Substitutions in an antibody Fv against a bacterial response regulator

The target is a bacterial response regulator: MGRAHPIRYRDAVSKKPPLIAVVDDDAFVRKALERLIGSAGLSVESFGSGAEFLRSADDHQPDCVVLDLHMPDMSGFEVQSRLARAHPCVPVVVITGHDTPESRSRSLGGGAKSYLCKPIDDETLLKAIDAAIVH

The starting Fv, with its heavy and light chains each numbered sequentially: VH: EVQLVQSGAEVKKPGSSVKVSCKASGGTFSKYAISWVRQAPGQGLEWMGVILPFAGFSDYAQKFQGRVTITADESTSTAYMELSSLRSEDTAVYYCARGRSRIGDPGFAYWGQGTLVTVSS VL: NFMLTQPHSVSESPGKTVTISCTRSSGSIGRYGVQWYQQRPGSAPTTVIYRDDERPSGVPDRFSGSIDSSSNSASLTISGLKTEDEADYYCQSYESNPAERVFGGGTKLTVL

Predicted complex (target, then binder):
Amino acid sequence: MGRAHPIRYRDAVSKKPPLIAVVDDDAFVRKALERLIGSAGLSVESFGSGAEFLRSADDHQPDCVVLDLHMPDMSGFEVQSRLARAHPCVPVVVITGHDTPESRSRSLGGGAKSYLCKPIDDETLLKAIDAAIVH
Amino acid sequence: EVQLVQSGAEVKKPGSSVKVSCKASGGTFSKYAISWVRQAPGQGLEWMGVILPFAGFSDYAQKFQGRVTITADESTSTAYMELSSLRSEDTAVYYCARGRSRIGDPGFAYWGQGTLVTVSS
Amino acid sequence: NFMLTQPHSVSESPGKTVTISCTRSSGSIGRYGVQWYQQRPGSAPTTVIYRDDERPSGVPDRFSGSIDSSSNSASLTISGLKTEDEADYYCQSYESNPAERVFGGGTKLTVL
């Protein structure tokens, strides 16, 4: 028996589980996050690039995005900036494999709800997502 | 404590297959990725592939694509690596290895003791 | 794919400091990070450095890791060298597309 998980949103007042977007260019990370987030009763869509995510967000907005900072082509910083302009109410949980004071300050200053360093345990991530969705 | 215990040494003929096991204890098997790494005599370490039992996902290094199959049995907390069409250059010690964490762990914190596979006629 | 290049061997006297380099051929070493493993003869590898500079529990603080972005390289530094440090040392990194993990060729450390 593990520690208690956040309440399963499928069983809450809403009849539709919150949609979590996962943006990370590492296929291992995407698969792990899809499984973890889905096991908590949340809907999940994952994206290998920031550009693909932003196009999807324009079509249907997620309730929270788990966003890797250091990706090829479009960085998570650029994704965060564009998301803040186009979809300002979408909370962002930042994850990174390369933590620096500059990255932390830039992400949090840009409005990220949480800043987490890889590798991340499942309880820490699920708590961050739960906190972000609730406010 | 996490322990990875591997099956014993094997001697194989060229053209055959080998299946090495790796039993995990001291933790939750299904929640962690298990990689396989080999080392030919006098040579360096070489990553072969990974299984993510919790995600139902396996993937392999390009060099081994088509010859290696990595599987897991959650009921026995055991991962398996099968290498087919063996050649003499497949003679090596084969290790299983696991990271510290489930998400975003690029490295290995726990290693099996190794299994020597000798391919000779 | 990318390669990690290490010197084949290094040697140094007890009490002194040695540095083992690991140069990444493509992709930023700082973005992908580097792990370091120690392997004594006849034994499985053990981890001495995670994620560039993090030491696992039980690893002496005389082991340290660093990244130099300008040369796209990582370094393992062992100070206060002891005879028990004589081993092979491997750096390891990864690539996201395709998703692979790669080890350096290894460095044999001799303590004279």
């Amino acid at each position: 028996m593990g520690r208690a998980h956040p309440i399963r949103y499928r069983d809450a007042v809403s009849k539709k589980p919150p949609l979590i977007a996962v943006v990370d260019d590492d296929a291992f990370v995407r698969k792990a996050l899809e499984r973890l987030i889905g096991s908590a009763g949340l809907s999940v869509e994952s994206f290998g690039s920031g550009a693909e995510f932003l196009r999807s967000a324009d079509d249907h907005q997620p309730d929270c995005v788990v966003l890797d900072l250091h990706m090829p082509d479009m960085s998570g910083f650029e994704v965060q900036s564009r998301l803040a302009r186009a979809h300002p109410c979408v909370p962002v949980v930042v994850i990174t494999g390369h933590d620096t004071p500059e990255s932390r300050s830039r992400s949090l200053g840009g409005g990220a709800k949480s800043y987490l360093c890889k590798p991340i345990d499942d309880e820490t991530l699920l708590k961050a997502i739960d906190a972000a969705i609730v406010h | 404590e996490v322990q990875l215990v591997q099956s014993g040494a094997e001697v194989k003929k060229p053209g055959s297959s080998v299946k090495v096991s790796c039993k995990a204890s001291g933790g939750t098997f299904s929640k962690y990725a298990i990689s396989w790494v080999r080392q030919a005599p006098g040579q360096g370490l070489e990553w072969m592939g990974v299984i993510l039992p919790f995600a139902g996902f396996s993937d392999y290094a390009q060099k081994f694509q088509g010859r290696v199959t990595i599987t897991a049995d959650e009921s026995t907390s055991t991962a398996y690596m099968e290498l087919s069409s063996l050649r003499s250059e497949d003679t090596a010690v084969y290790y299983c290895a696991r990271g510290r964490s489930r998400i975003g762990d690029p490295g290995f914190a726990y290693w099996g003791q190794g299994t020597l596979v000798t391919v000779s006629s | 794919n990318f390669m990690l290049t290490q010197p084949h061997s290094v040697s140094e006297s007890p009490g002194k400091t040695v540095t083992i380099s690991c140069t990444r051929s493509s992709g930023s070493i700082g973005r992908y990070g580097v792990q370091w493993y120690q392997q004594r003869p006849g034994s499985a590898p053990t981890t001495v450095i995670y994620r560039d500079d993090e030491r696992p529990s039980g690893v002496p603080d005389r082991f340290s890791g660093s990244i130099d972005s300008s040369s796209n390289s990582a370094s393992l530094t062992i100070s206060g060298l002891k005879t028990e440090d004589e081993a092979d040392y491997y750096c390891q990194s990864y690539e996201s597309n395709p998703a692979e993990r790669v080890f350096g060729g290894g460095t044999k450390l001799t303590v004279l």

All structures and changes in binding described here are computed predictions, and none has been measured.

Trial 1. Heavy D105S lowers predicted affinity. In the starting design, our first baseline, this CDR-H3 aspartate rests against target Pro119. Serine is shorter and uncharged, but the variant cannot be placed reliably on the target, so it is unclear which difference matters.

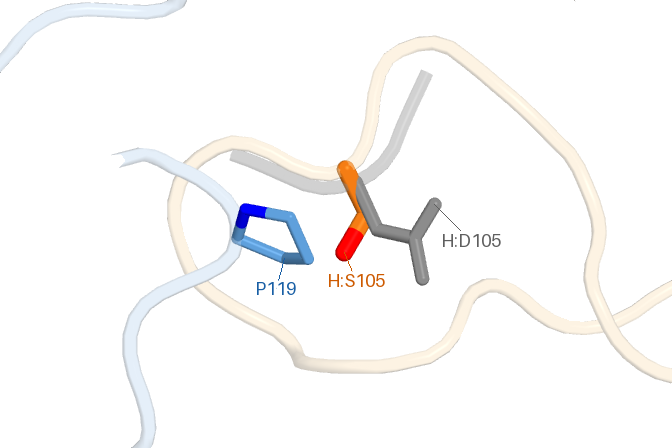
Heavy D105S beside target Pro119, with the old side chain in gray, the new one in orange and the target in blue. These views use one predicted model apiece and draw its polar contacts as dashes; the text counts only contacts that most of the models share.

Trial 2. With heavy L52W, the modelled interface deteriorates. Leu52 in CDR-H2 is one of several hydrophobic antibody residues gathered around target Phe28. Tryptophan may be too bulky for that shared space, although there is no dependable model of the variant to show a clash.

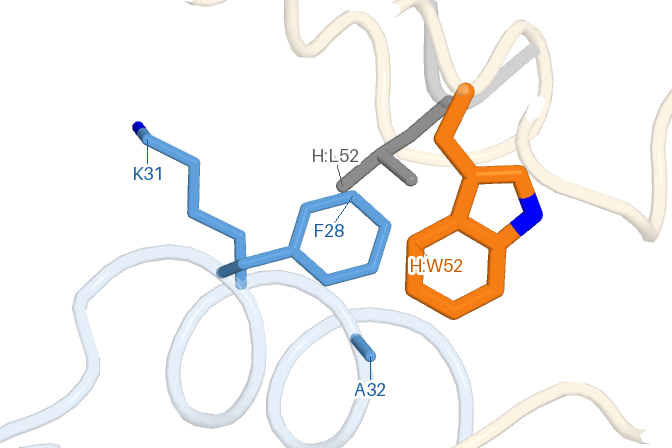
Heavy L52W with target Phe28, Lys31 and Ala32.

Trial 3. Heavy I103V makes predicted affinity fall. This CDR-H3 isoleucine packs against target Leu33 and Ile120, and its backbone hydrogen-bonds to that of Ile120. Valine keeps the branching but is one carbon smaller. Its contacts are unresolved, though it plausibly fills the hydrophobic patch less well.

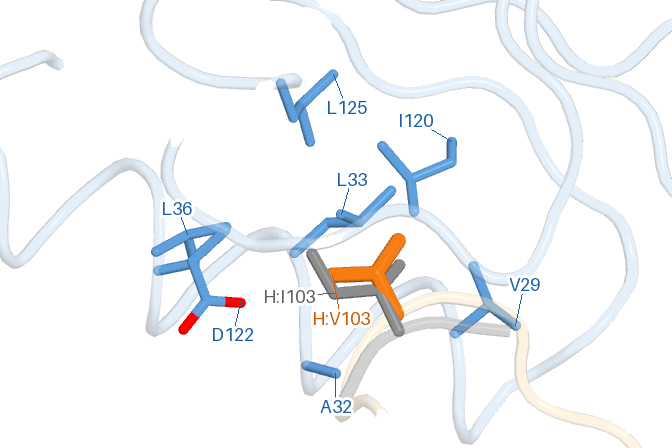
Heavy I103V among target Leu33, Leu36, Ile120 and Leu125.

Trial 4. Heavy R100K and D105R, together with light R31W and R51P, give lower predicted affinity. Both heavy positions meet target Pro119 in the baseline, Arg100 only faintly. Light Arg31 hydrogen-bonds to the target backbone at His70, and light Arg51 does so at Gly97 and Lys118. Tryptophan and proline are unlikely to reproduce those bonds, but no clear binding geometry emerges and no single substitution can be blamed.

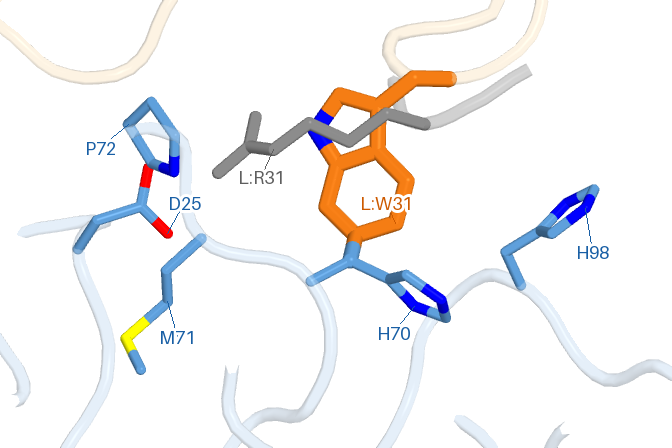
Light R31W near target Asp25, His70 and His98.

Trial 5. Combining heavy V50M, F54Q and I103L with light R31T causes the modelled interface to deteriorate. Heavy Val50 ordinarily touches target Phe28, heavy Phe54 lies against target Ala32 and Arg35, and light Arg31 bonds to target His70. The set removes an aromatic ring, shortens a hydrogen-bond donor and reshapes the side chain facing target Leu33 and Ile120. Any of these could hurt, and the new contacts are uncertain.

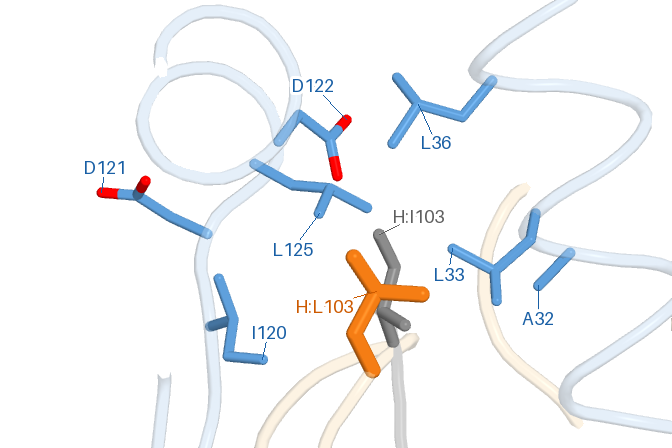
Heavy I103L with target Leu33, Leu36, Ile120 and Leu125.

Trial 6. Light Y32D raises predicted affinity and joins the baseline. Neither tyrosine nor aspartate makes a lasting target contact from this CDR-L1 position, so direct contacts do not explain the gain. Elsewhere, heavy Lys31 gains a salt bridge to target Asp122, and heavy Ile103 reaches target Leu125. Packing is lost between heavy Asp59 and target Phe28, and between light Ser96 and target Asp25. The Fv may be settling a little differently.

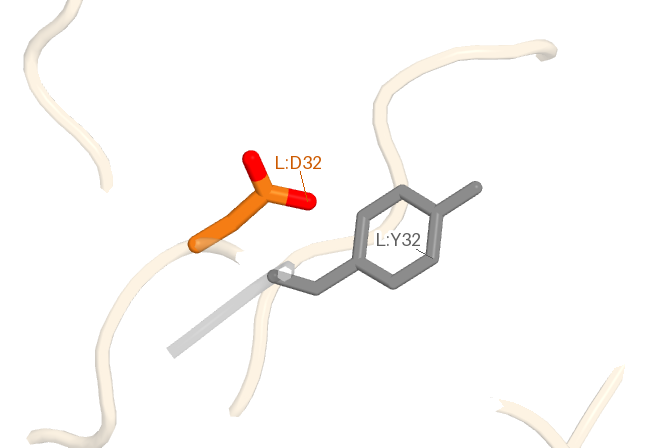
Light Y32D, with no target residue near enough to draw.

Trial 7. With heavy A55D, F57M, R100K and I103T, predicted affinity falls sharply. In the baseline, heavy Phe57 packs against target Phe28 and Lys31, while heavy Ala55 and Arg100 only graze the target. Threonine would bring a hydroxyl to where heavy Ile103 meets target Leu33, Ile120 and Leu125. That is a plausible cost, but it is not isolated and the variant has no trustworthy placement.

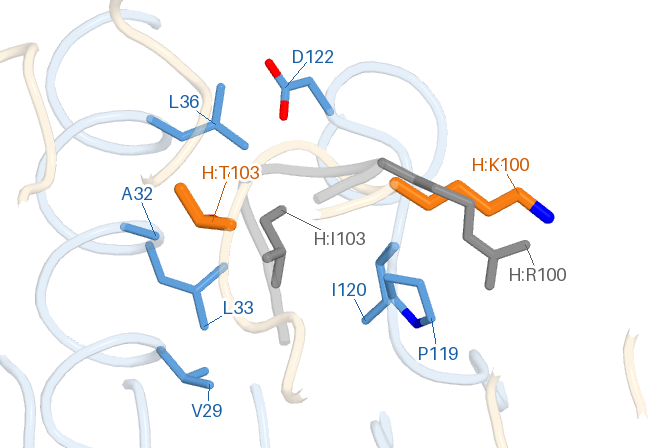
Heavy I103T and R100K laid onto the earlier design's pose, near target Leu33, Pro119 and Ile120.

Trial 8. Heavy F54R, D59G and R100G plus light A99I leave predicted affinity far lower. Heavy Phe54 packs against target Arg35 and bonds to it through the backbone, whereas the other three residues touch the target faintly at most. A new arginine could repel target Arg35, and two glycines could loosen the loops. The predicted complex is too uncertain to confirm either idea.

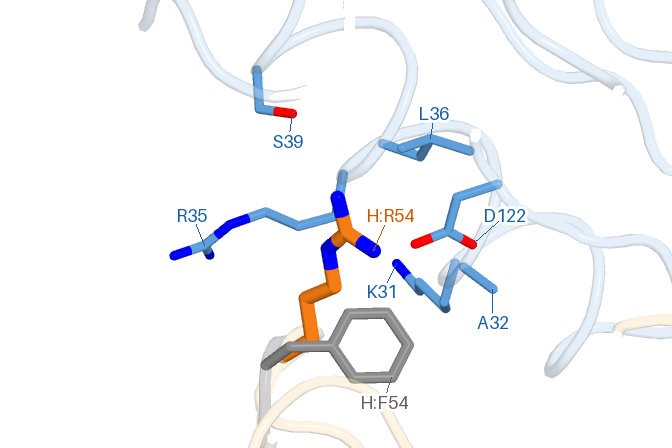
Heavy F54R laid onto the earlier design's pose, beside target Ala32, Arg35 and Leu36.

Trial 9. Heavy K31R comes with light E95Q, A99S and R101W, and the modelled interface deteriorates badly. Of the original residues, only heavy Lys31 has a firm contact, its salt bridge to target Asp122. Light Ala99 and Arg101 skim target Phe28, and light Glu95 has no steady partner. Altered salt-bridge geometry or a reshaped CDR-L3 might be responsible, but the new arrangement is unresolved.

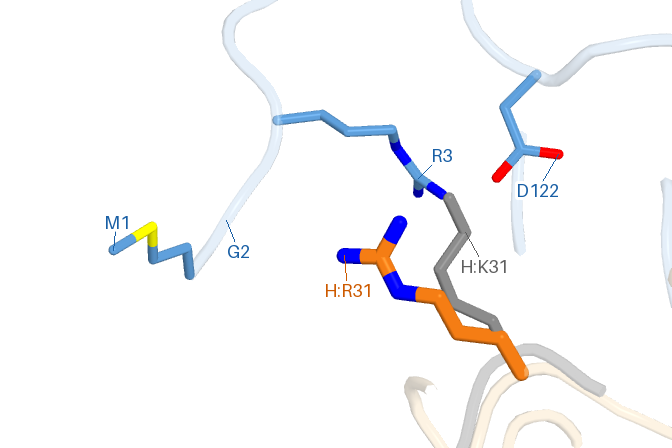
Heavy K31R with target Asp122, Met1, Gly2 and Arg3.

Trial 10. Light Y94F produces a steep fall in predicted affinity. This CDR-L3 tyrosine packs against target Asp26 and hydrogen-bonds to it. Phenylalanine lacks only the hydroxyl, which suggests that the bond to the carboxylate matters, even though the variant cannot be positioned with confidence.

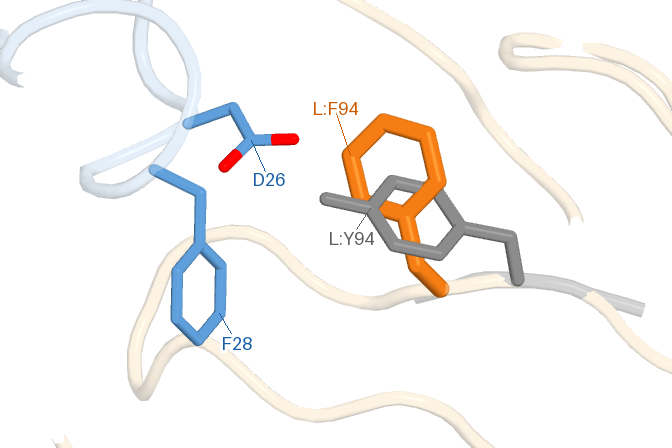
Light Y94F beside target Asp26 and Phe28.

Trial 11. After heavy V50I, L52F and G104S with light S96T, predicted affinity is much lower. Heavy Val50 and Leu52 both contact target Phe28, heavy Gly104 brushes target Val29, Lys118 and Pro119, and light Ser96 hydrogen-bonds to target Asp25. Every substitution adds bulk, so crowding is a reasonable guess in the absence of a reliable structure.

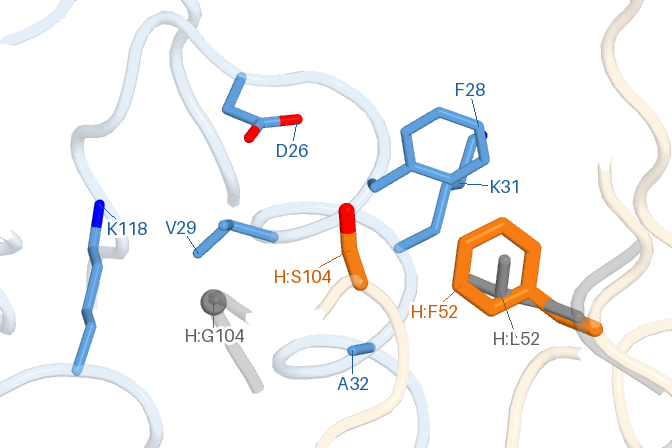
Heavy G104S and L52F laid onto the earlier design's pose, with target Phe28, Val29 and Lys118.

Trial 12. Heavy F57Y and D105P, alongside light G30E and S96R, make the modelled interface deteriorate severely. In the baseline, heavy Phe57 meets target Phe28 and Lys31, and heavy Asp105 meets target Pro119. Light Gly30 bonds through its backbone to target His98, and light Ser96 bonds to target Asp25. The new contacts are unknown, but adding proline or removing glycine could distort a loop, and arginine may not fit where serine does.

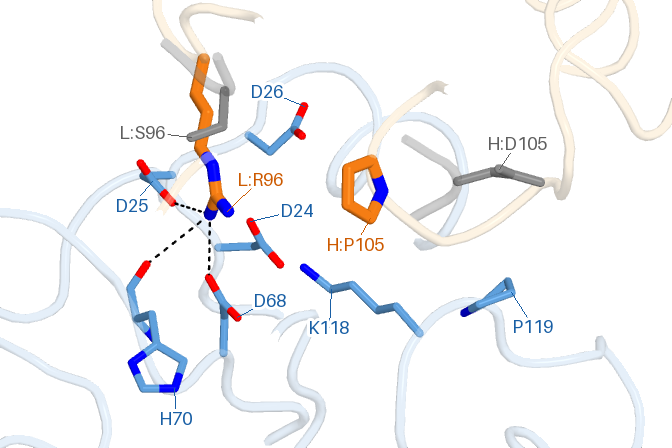
Light S96R and heavy D105P near target Asp25, Asp26, Lys118 and Pro119.

Trial 13. With heavy F57Y, R100T and S101A plus light A99S, the modelled interface improves, and all four are carried forward. Heavy Tyr57 preserves the packing against target Phe28 and Lys31. Heavy Thr100 gives up a faint contact with target Pro119, while heavy Ala101 stays against that proline but loses serine's bond to the target Ile120 backbone. Light Ser99 turns a glancing contact with target Asp26 into a hydrogen bond. That bond may help, but the credit belongs to the set, since F57Y and A99S each also appear in a losing combination.

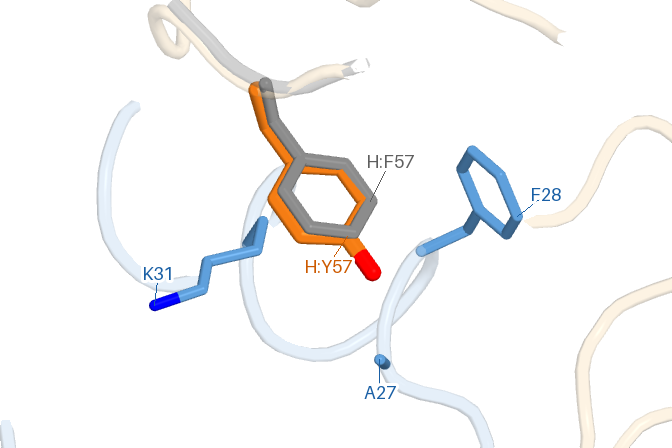
Heavy F57Y with target Ala27, Phe28 and Lys31.

Trial 14. Light Y94F, now on the updated baseline, lowers predicted affinity. This time the contacts are resolved: the ring still lies against target Asp26, but the hydrogen bond is gone. A backbone bond between light Arg31 and target His98 also disappears. The drop is smaller than in trial 10, yet both results point to a useful hydroxyl.

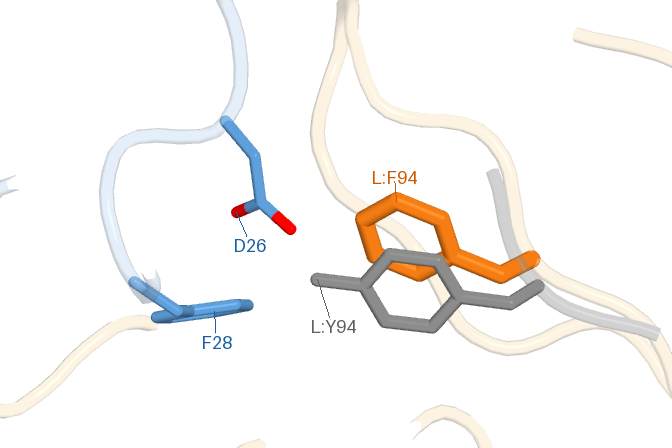
Light Y94F with target Asp26 and Phe28.

Trial 15. Heavy F54Y and R102K are paired with light G30P and S99T, and predicted affinity falls a long way. Heavy Phe54 normally covers target Ala32 and Arg35, heavy Arg102 forms a salt bridge with target Asp122, and light Ser99 bonds to target Asp26. Proline is the least conservative change and could upset the backbone bond from light Gly30 to target His98. With four substitutions and no settled complex, that remains conjecture.

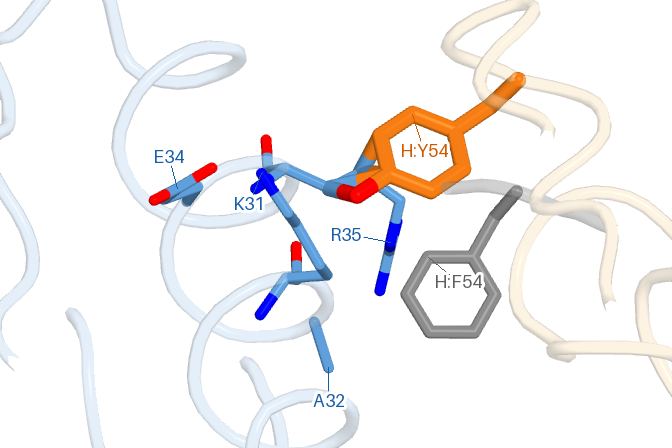
Heavy F54Y beside target Lys31, Ala32, Glu34 and Arg35.

Trial 16. Heavy S58T gives higher predicted affinity and is kept. Neither side chain holds a steady target contact at this CDR-H2 position. Elsewhere, heavy Phe54 trades target Ala32 for Leu36, and heavy Arg102 gains packing against target Pro119 and Ile120. Heavy Val50 loses target Phe28, and heavy Ala101 loses target Pro119. Threonine's branched side chain may adjust the loop, so the benefit is probably indirect.

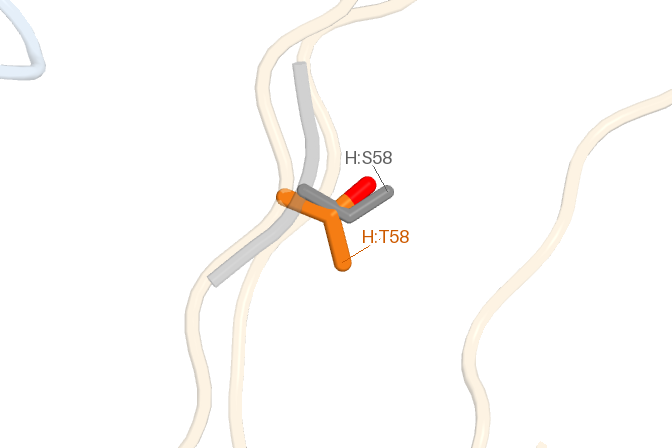
Heavy S58T, with no target residue within drawing range.

Trial 17. With light G30Q, R31N, Y50I and Y94R, the modelled interface deteriorates greatly. Light Gln30 packs against and bonds to target His98. Light Asn31 keeps contact with target His70 but loses the backbone bond to His98, and light position 50 has no steady contact either way. Light Arg94 forms a salt bridge with target Asp26 while also coming close to positively charged target Lys118. Heavy Val50 and Leu52 gain some packing, but heavy Arg102 loses target Ile120 and Asp121. Repulsion and lost contacts may together outweigh the new salt bridge.

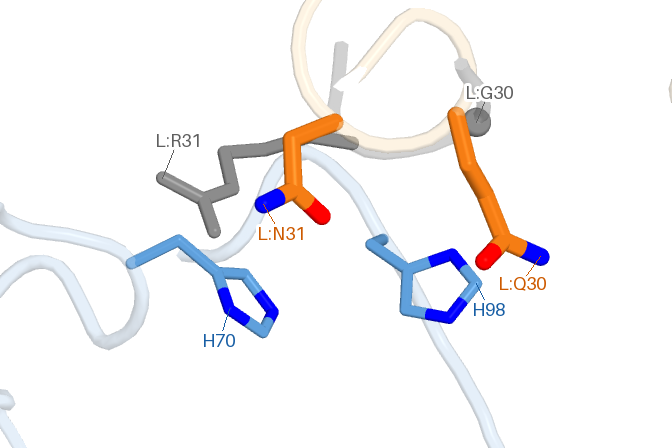
Light R31N and G30Q with target His70 and His98.

The best design overall is the baseline from trial 16, with far higher predicted affinity than the start and a moderately confident modelled interface. It carries heavy F57Y, S58T, R100T and S101A, and light Y32D and A99S.

Its sequence is: VH: EVQLVQSGAEVKKPGSSVKVSCKASGGTFSKYAISWVRQAPGQGLEWMGVILPFAGYTDYAQKFQGRVTITADESTSTAYMELSSLRSEDTAVYYCARGTARIGDPGFAYWGQGTLVTVSS VL: NFMLTQPHSVSESPGKTVTISCTRSSGSIGRDGVQWYQQRPGSAPTTVIYRDDERPSGVPDRFSGSIDSSSNSASLTISGLKTEDEADYYCQSYESNPSERVFGGGTKLTVL

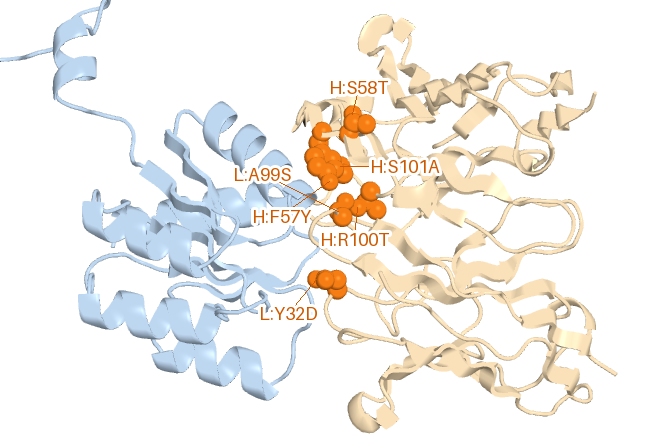
The whole final complex, with the target in pale blue, the Fv in pale orange and side chains that differ from the start as orange spheres.

On the heavy chain, the predictions favor closely fitted hydrophobic residues against the target's helical surface. Heavy Ala33, Leu52 and Tyr57 surround target Phe28, and heavy Phe54 covers target Arg35 and Leu36. Heavy Ile103 packs against target Ala32, Leu33 and Leu36 while bonding to the Ile120 backbone. Long basic side chains suit the neighboring stretch, where heavy Lys31 pairs with target Asp122 and heavy Arg102 lies along target Pro119 to Asp121.

On the light chain, they favor hydrogen bonds. The hydroxyls of light Tyr94 and Ser96 serve target Asp26 and Asp25, the backbones of light Gly30 and Arg31 hold target His98, and light Arg51 bonds to the target Lys118 backbone. Away from direct contact, aspartate at light 32 and threonine at heavy 58 each raise predicted affinity.

Single substitutions argue against removing the light Tyr94 hydroxyl, trimming heavy Ile103 to valine, enlarging heavy Leu52 to tryptophan or replacing heavy Asp105 with serine. More tentatively, the combined substitutions suggest avoiding new prolines in the contact loops and positive charge beside target Arg35 or Lys118.